Designing an antibody against a DUF2789 domain-containing protein

Let's begin with the surface our antibody covers, a patch of short helices and loops on a DUF2789 domain-containing protein from Pseudomonadaceae. It offers aromatic and aliphatic side chains to lean against, along with exposed backbone for hydrogen bonding. None of the binders here has been made or tested; their structures and binding effects are all computed.

Here is the target: MEMPIHKLSTLFDQLGLKSDPASIDAFIGSHMLPDGIKVSEAPFWSPSQAALLKEELLDDADWAPIVDELNERLHPRH

And here is the starting antibody, a pair of heavy and light variable domains: VH: EVQLQQSGPELVRPGASMKISCKASGYTFTDYLMNWVKQSHGKNLEWIGLINPSNGKTSYNQKFKGKATLTVDKSSSTAYMELLSLTSEDSAVYYCARVDNRSPQDMRIDYWGQGTTLTVSS VL: QAVVTQESALTTSPGETVTLTCRSSTGAITTANVVNWVQEKPDHLFTGLIGGTSDRLPGVPARFSGSLIGDKAALTITGAQTEDEAIYFCALLINIQWVFGGGTKLTVL

Co-folded model of the target and the binder:
């Protein structure tokens, strides 16, 4: 098995989501979060997706920056 | 068979609060999201908010922040909406509606409750 | 704030093809949007029809189809039947907010 590359598309793969660039952009465009709601706490995750984000990926030094990138992308600029 | 059974019609006085229930059956309650929707004048639909029963997380329409509070009781598979400080503008039919979010990239509103008529009298 | 616009009323006849449209004030509706269609029959009977822009929900008759036409979402009923007389709403997901159109009352005469 190839060593995983840690980027936004491979994060979407881990979450069981379509990970091509257009699908990622579509997700972000429809799922913008209000200030104060972290991506790991978003209302639209299944229980298994929420658990993966909070309990495994955010505790992983290689994945945490990628989850942080998604979180930034899901918030409006101030 | 999926069913969303809402509490019955209510007649309340201005300034009161009231809580509408939405009891889910025929599916695993915590695997789906729940929308709440207001229908005014027999046609206009306004989204009130969304709750994830698995963790209690919510998203609200800004217009309804401070007016509506969404909660769930997982043990009874029931979603609740509390409406505060009622006025005649709150008179409407209110619905719960299930959202299939197993693919968050393709969220679908599939099953609706029968509606709860709220009348706020003077 | 986003506004979703639909025809207020349309009339058709049994066996005819009719298309209802849905426009967003935020711009063109594309495959990047989450689009749903919902049917309201008398006595507040709501039923999901279409999700994913074009996918029929379980139990929905094949005469209902969803598509994108230009900048709009569309619901087409091919071979309309008298029981299709209803109000049809489109719903878009915009910034995790569901925005409903004003609804189209379809009359089948």
């Amino acid at each position: 098995m190839e060593m995983p590359i840690h980027k936004l598309s491979t994060l979407f793969d881990q979450l069981g989501l379509k990970s091509d660039p257009a699908s990622i952009d579509a997700f972000i465009g429809s799922h913008m979060l209000p200030d104060g709601i972290k991506v790991s706490e978003a209302p639209f995750w299944s229980p298994s997706q929420a658990a993966l984000l909070k309990e495994e990926l955010l505790d992983d030094a290689d994945w945490a920056p990628i989850v942080d990138e998604l979180n930034e992308r899901l918030h409006p600029r101030h | 068979e999926v069913q969303l059974q809402q509490s019955g019609p209510e007649l309340v006085r201005p300034g009161a609060s009231m809580k509408i229930s939405c009891k889910a059956s025929g599916y695993t309650f915590t695997d789906y999201l729940m929308n709440w929707v207001k229908q005014s004048h027999g046609k206009n639909l306004e989204w009130i908010g969304l709750i994830n029963p698995s963790n209690g997380k919510t998203s609200y329409n800004q217009k309804f922040k401070g007016k509506a509070t969404l909660t769930v009781d997982k043990s009874s598979s029931t979603a609740y909406m509390e409406l505060l400080s009622l006025t005649s503008e709150d008179s409407a039919v209110y619905y719960c509606a299930r959202v299939d979010n197993r693919s968050p990239q393709d969220m679908r509103i599939d099953y609706w409750g029968q509606g709860t008529t709220l009348t706020v009298s003077s | 704030q986003a506004v979703v616009t639909q025809e207020s009323a349309l009339t058709t006849s049994p066996g005819e093809t009719v298309t209802l449209t849905c426009r967003s004030s935020t711009g063109a509706i594309t495959t990047a949007n989450v689009v749903n269609w919902v049917q309201e029959k008398p006595d507040h009977l709501f039923t999901g029809l279409i999700g994913g822009t074009s996918d029929r929900l379980p139990g929905v008759p094949a005469r209902f189809s969803g598509s994108l036409i230009g900048d709009k979402a569309a619901l087409t009923i091919t071979g309309a039947q008298t029981e299709d007389e209803a109000i049809y709403f489109c719903a878009l997901l915009i910034n995790i907010q569901w925005v409903f159109g004003g609804g189209t009352k379809l009359t089948v005469l």

Residues are numbered sequentially along each chain, without an antibody numbering scheme. I call the antibody's residues heavy or light, and all others belong to the target. Each design is built on, and compared with, the best so far, which I call the parent sequence.

1. Predicted affinity following light A32L and light I96L turns out higher. In CDR-L1, light Leu32 keeps alanine's contact with target Ala26 and extends to Ala22. In CDR-L3, light Leu96 retains the backbone hydrogen bond to Ser30 and the packing against His31 and Phe44, while adding Pro43. Nearby, light Leu93 gains Ser30 and light Asn95 bonds to the Gly29 backbone, although heavy Ser54 slips from Pro47. Broader nonpolar contact probably helps, but we cannot credit either substitution alone. Both carry forward.

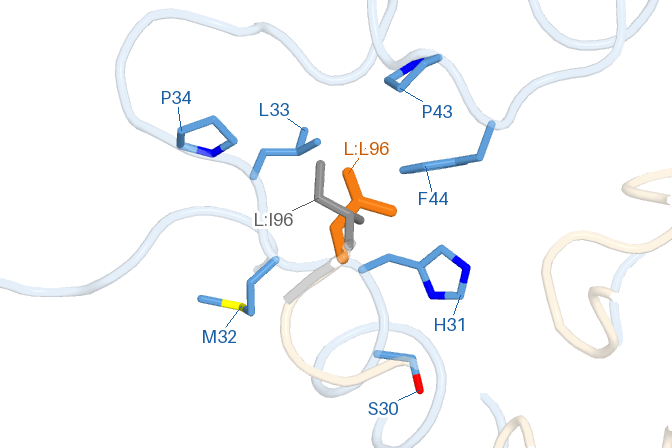
Light I96L near target Ser30, His31, Pro43 and Phe44, with the old side chain gray, the new one orange and the target's residues blue. The close-ups each come from a single predicted structure, whose polar contacts are dashed; only those that persist from model to model count as bonds in the text.

2. With heavy N101V and light L93D, interaction with the target is predicted to be strongly disfavoured. Heavy Asn101, in CDR-H3, hydrogen-bonds to the Phe44 backbone, and light Leu93, in CDR-L3, rests against Ser30 and His31. The variant has no reliable placement, so we can only infer the cause: valine's side chain cannot hydrogen-bond, and aspartate brings charge to a packing site. We keep neither.

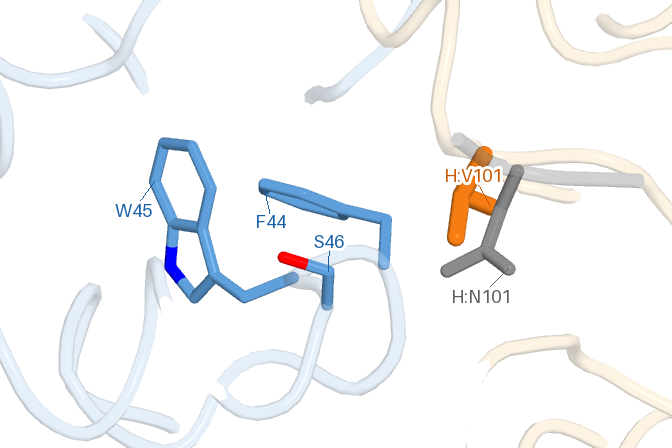
Heavy N101V beside target Phe44, Trp45 and Ser46.

3. Light V34A makes predicted binding much weaker, and we keep valine. This CDR-L1 residue only grazes Ser30, yet with alanine the complex becomes uncertain. Target contacts don't explain so large a loss; perhaps valine supports the neighbouring antibody loops.

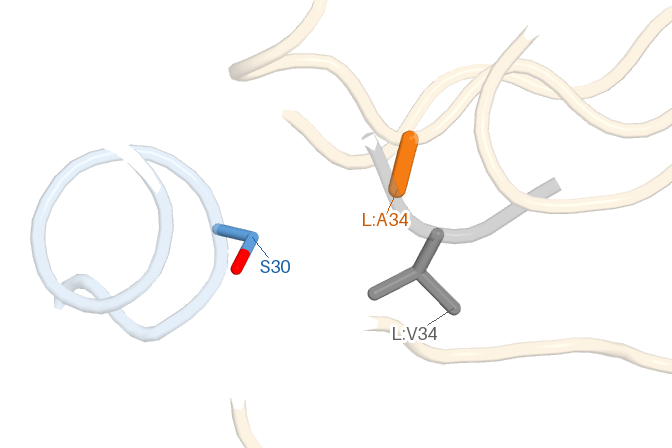
Light V34A beside target Ser30.

4. In terms of modelled binding, heavy L33I with heavy Q105G is a large step backward from the parent sequence. Heavy Leu33, in CDR-H1, just brushes Pro43 and Phe44. Heavy Gln105, in CDR-H3, lies against Leu17, Lys18 and Phe27 and hydrogen-bonds to the Lys18 backbone. No dependable arrangement emerges for the variant. Glycine removes that side chain and may loosen the loop, though isoleucine could share the blame. Both are dropped.

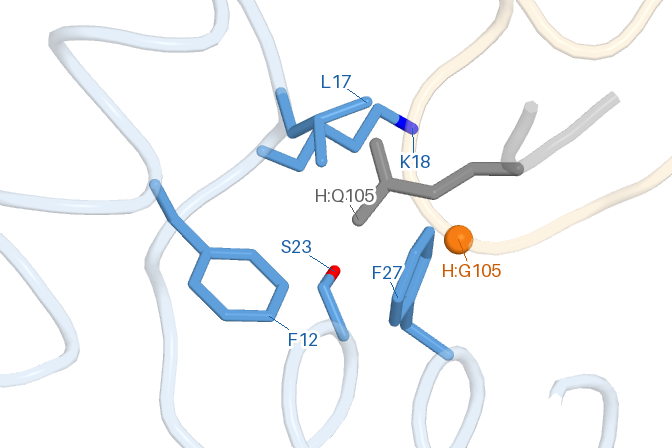
Heavy Q105G with target Leu17, Lys18 and Phe27.

5. For light L93G, the direction of predicted binding is sharply downward. Leucine's packing against Ser30 and His31 is something glycine has no side chain to supply, and the antibody's position becomes doubtful. This time the substitution stands alone, so it suggests that leucine's bulk matters here. Leucine stays.

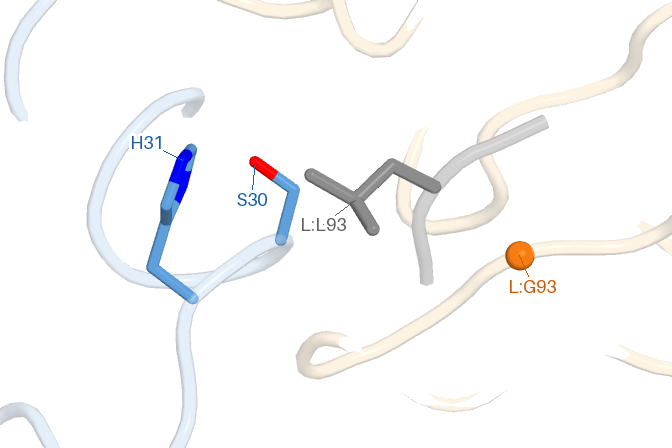
Light L93G beside target Ser30 and His31.

6. Computed affinity following light L32F turns out lower. Leucine touches Ala22 and Ala26 on a target helix, and phenylalanine touches both plus Ser23. Notice that wider contact need not mean a better fit. The contacts alone don't account for the loss, and we keep leucine.

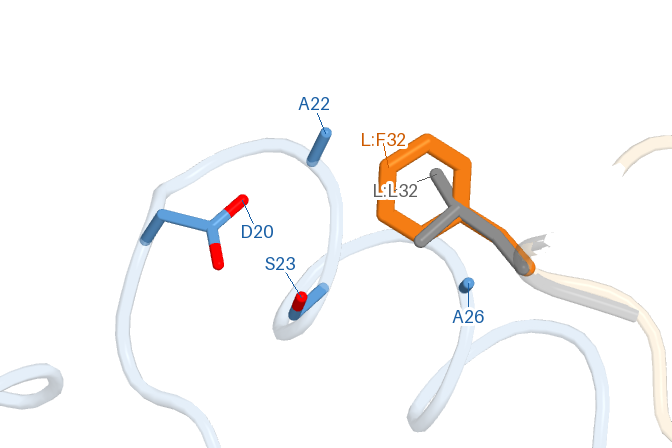
Light L32F with target Asp20, Ala22, Ser23 and Ala26.

7. With heavy S54T and heavy Q105N, we expect the interaction to be strongly disfavoured. Heavy Ser54, in CDR-H2, scarcely meets Pro47, whereas heavy Gln105 reaches Leu17, Phe27 and the Lys18 backbone. The variant cannot be placed with confidence. Asparagine keeps the amide but is one carbon shorter, so reach may matter, although threonine's effect is not separated out. The parent sequence stands.

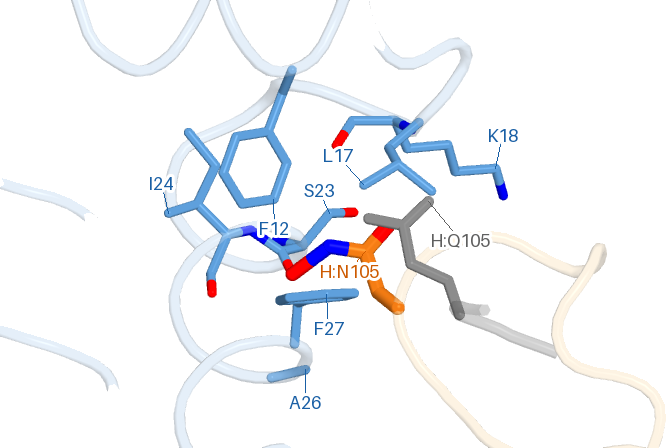
Heavy Q105N with target Leu17, Lys18, Ser23 and Phe27.

8. Heavy N52M makes modelled binding much weaker. This CDR-H2 asparagine sits against Pro43 and hydrogen-bonds to the backbone of Pro43 and Trp45. With methionine, the binding geometry is unresolved. A longer, nonpolar side chain presumably cannot replace those bonds, so asparagine remains.

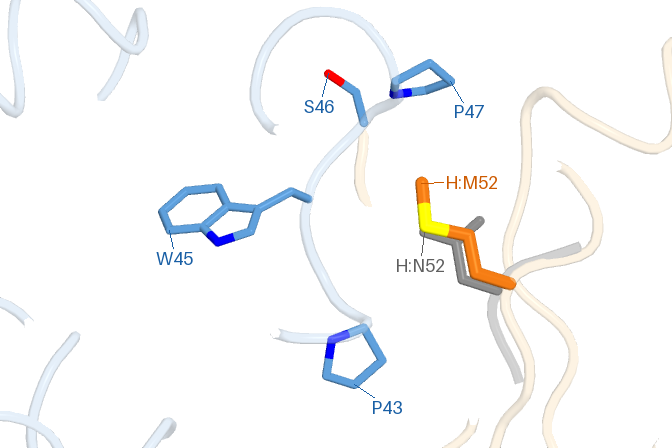
Heavy N52M, laid onto the earlier design's pose, with target Pro43, Trp45, Ser46 and Pro47.

9. In terms of predicted binding, heavy K57A is an improvement over the parent sequence. The CDR-H2 lysine contacts Pro43 and forms a salt bridge with Glu41, while alanine keeps only Pro43. Lost contacts don't explain a gain. One possibility is that the salt bridge fails to repay the cost of immobilizing lysine and stripping away its water. Alanine carries forward.

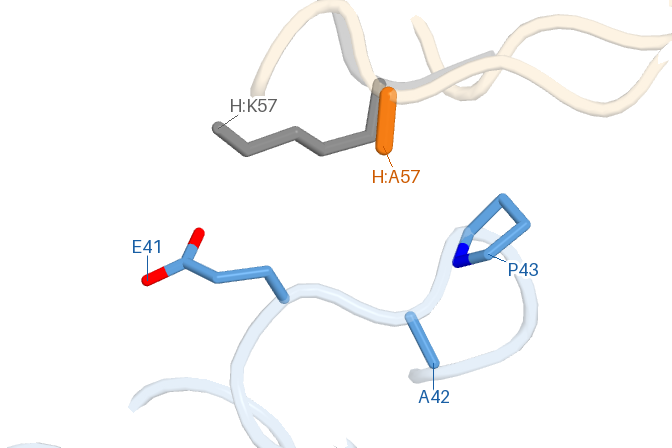
Heavy K57A beside target Glu41, Ala42 and Pro43.

10. For heavy L33F with heavy L50V, computed binding heads steeply downward. Heavy Leu33 skims Pro43 and Phe44, and heavy Leu50, in CDR-H2, presses on Pro43. We get no trustworthy structure for the new complex. Phenylalanine may crowd this spot, or valine may fall short of the proline. Both leucines stay.

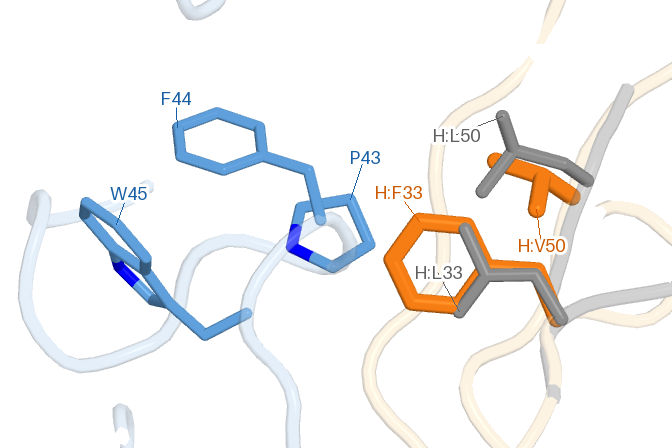
Heavy L33F and heavy L50V with target Pro43, Phe44 and Trp45.

11. Predicted affinity following heavy P104H turns out far lower. This CDR-H3 proline nestles against Leu17, Trp45 and Gln49, with its backbone bonded to His31. Histidine makes no lasting contact, and the antibody shifts. New contacts appear with Phe44, Pro47 and Ser23, but heavy Leu50 and heavy Asn52 lose their packing against Pro43, and heavy Asn101 loses a bond to the Trp45 backbone. The larger ring probably doesn't fit, and we keep proline.

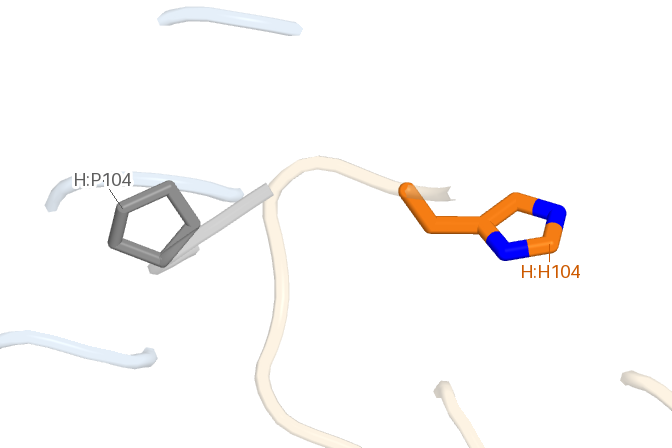
Heavy P104H, with the old binder laid onto the new pose and no target residue near enough to draw.

12. With heavy M107E and light N95G, the interaction is predicted to be favoured. In CDR-H3, methionine hardly reaches His31 and Phe44, whereas glutamate hydrogen-bonds to His31, a natural partner for a carboxylate. In CDR-L3, glycine gives up asparagine's contact with Met32 but preserves the backbone bond to Gly29. Meanwhile, the Phe27 contact passes from heavy Gln105 to heavy Pro104. The new bond or an easier loop turn could be responsible, and both substitutions carry forward.

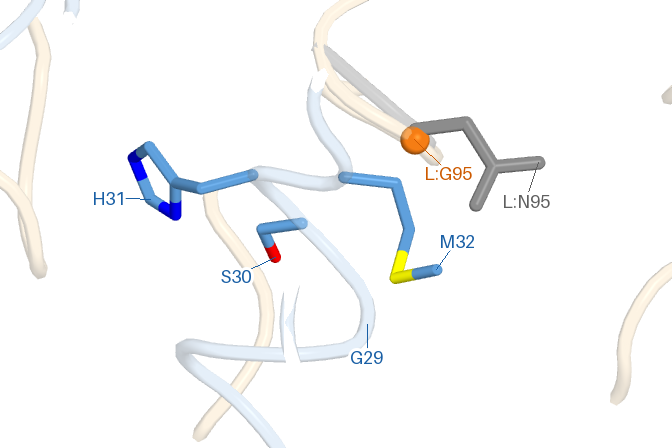
Light N95G with target Gly29, Ser30, His31 and Met32.

13. Heavy D31E with light L32Y makes predicted binding little different. In CDR-H1, aspartate's faint touch on Pro47 gives way to a glutamate with no consistent partner. Tyrosine covers Ala22, Ser23 and Ala26, as leucine by now does too. An aromatic ring may therefore be tolerable here, unless the two effects cancel. The parent sequence is unchanged.

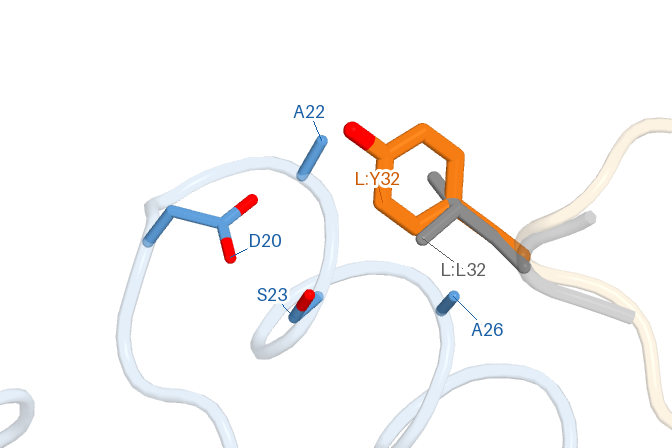
Light L32Y with target Asp20, Ala22, Ser23 and Ala26.

14. In terms of computed binding, light L32I is a step backward. Isoleucine holds Ala22 and Ala26 but loses Ser23. It is the same size as leucine, so branching closer to the backbone seems to suit this helix face less well. Leucine is retained.

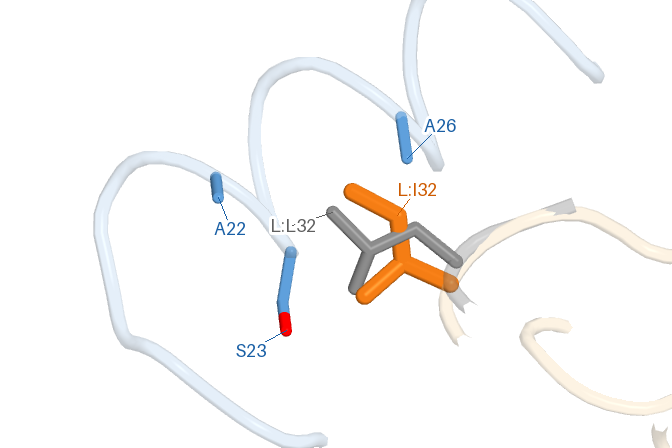
Light L32I beside target Ala22, Ser23 and Ala26.

15. For heavy P104T with light L32G, the predicted direction of binding is downward. Threonine preserves the His31 bond and Trp45 contact, adds Phe44 and hydrogen-bonds to Gln49, but lets go of Leu17 and Phe27. Glycine leaves the helix almost untouched, with only slight contact at Ala26. Lost nonpolar packing at either site could be the cause, and we take neither substitution.

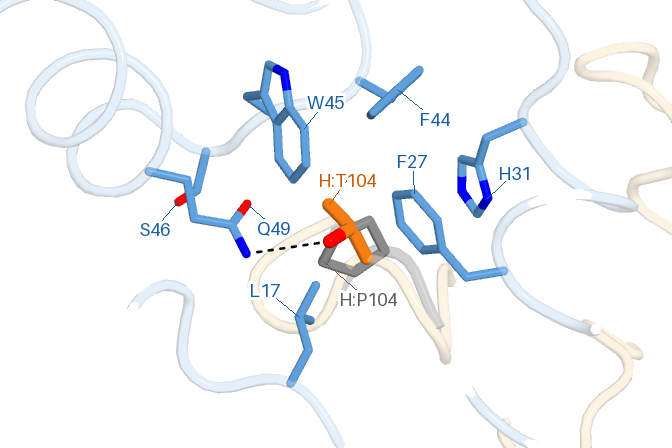
Heavy P104T among target Leu17, Phe27, His31, Phe44, Trp45 and Gln49.

16. Modelled affinity following heavy A57V and light G95N turns out lower. Valine meets Pro43 just as alanine does, and asparagine regains Met32 while keeping the Gly29 bond. These contacts offer no clear explanation, though the result fits a preference for a small residue at one or both sites. The parent sequence stands.

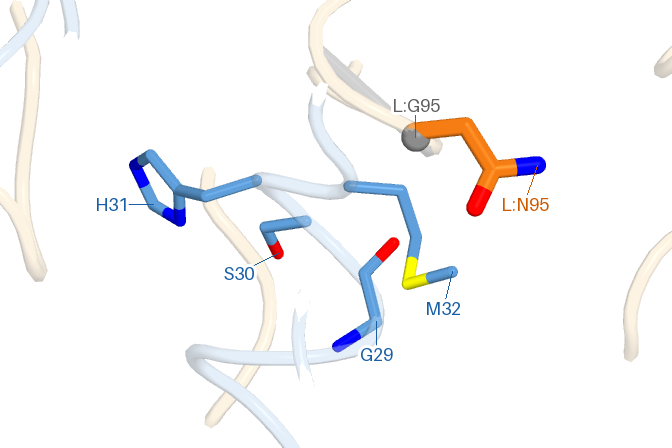
Light G95N with target Gly29, Ser30, His31 and Met32.

Our best overall is design 12, predicted to bind far better than the start, with a confidently modelled interface. It carries heavy K57A and M107E, together with light A32L, N95G and I96L.

Here is its sequence: VH: EVQLQQSGPELVRPGASMKISCKASGYTFTDYLMNWVKQSHGKNLEWIGLINPSNGATSYNQKFKGKATLTVDKSSSTAYMELLSLTSEDSAVYYCARVDNRSPQDERIDYWGQGTTLTVSS VL: QAVVTQESALTTSPGETVTLTCRSSTGAITTLNVVNWVQEKPDHLFTGLIGGTSDRLPGVPARFSGSLIGDKAALTITGAQTEDEAIYFCALLIGLQWVFGGGTKLTVL

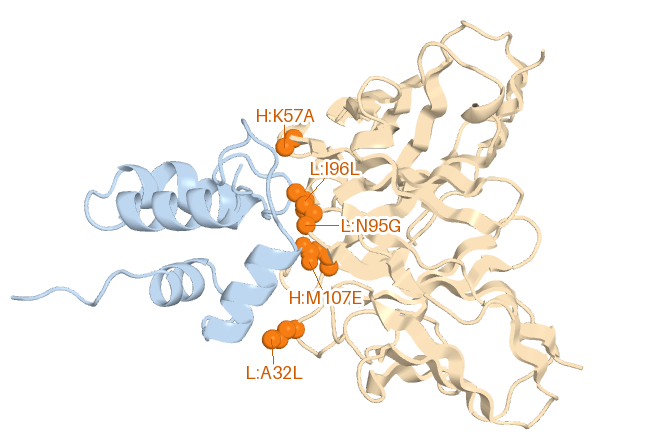
The whole final complex, with the target pale blue, the binder pale orange and side chains that differ from the start as orange spheres.

So what does this target want? The predictions favour amides that reach its backbone: heavy Asn52 and heavy Asn101 along Pro43 to Trp45, and heavy Gln105 at Lys18. They favour compact heavy Pro104 among Leu17, Phe27 and Trp45, and leucines for packing, with light Leu32 on the helix, light Leu93 and light Leu96 around His31, and heavy Leu50 at Pro43. Alanine is preferred to lysine at heavy 57, and a glutamate at heavy 107, bonding to His31, does well together with glycine at light 95. Several of these preferences rest on paired substitutions. The clearest things to avoid, from single substitutions, are trimming light Val34 or light Leu93, putting methionine at heavy 52 or histidine at heavy 104, and exchanging light Leu32 for isoleucine or phenylalanine.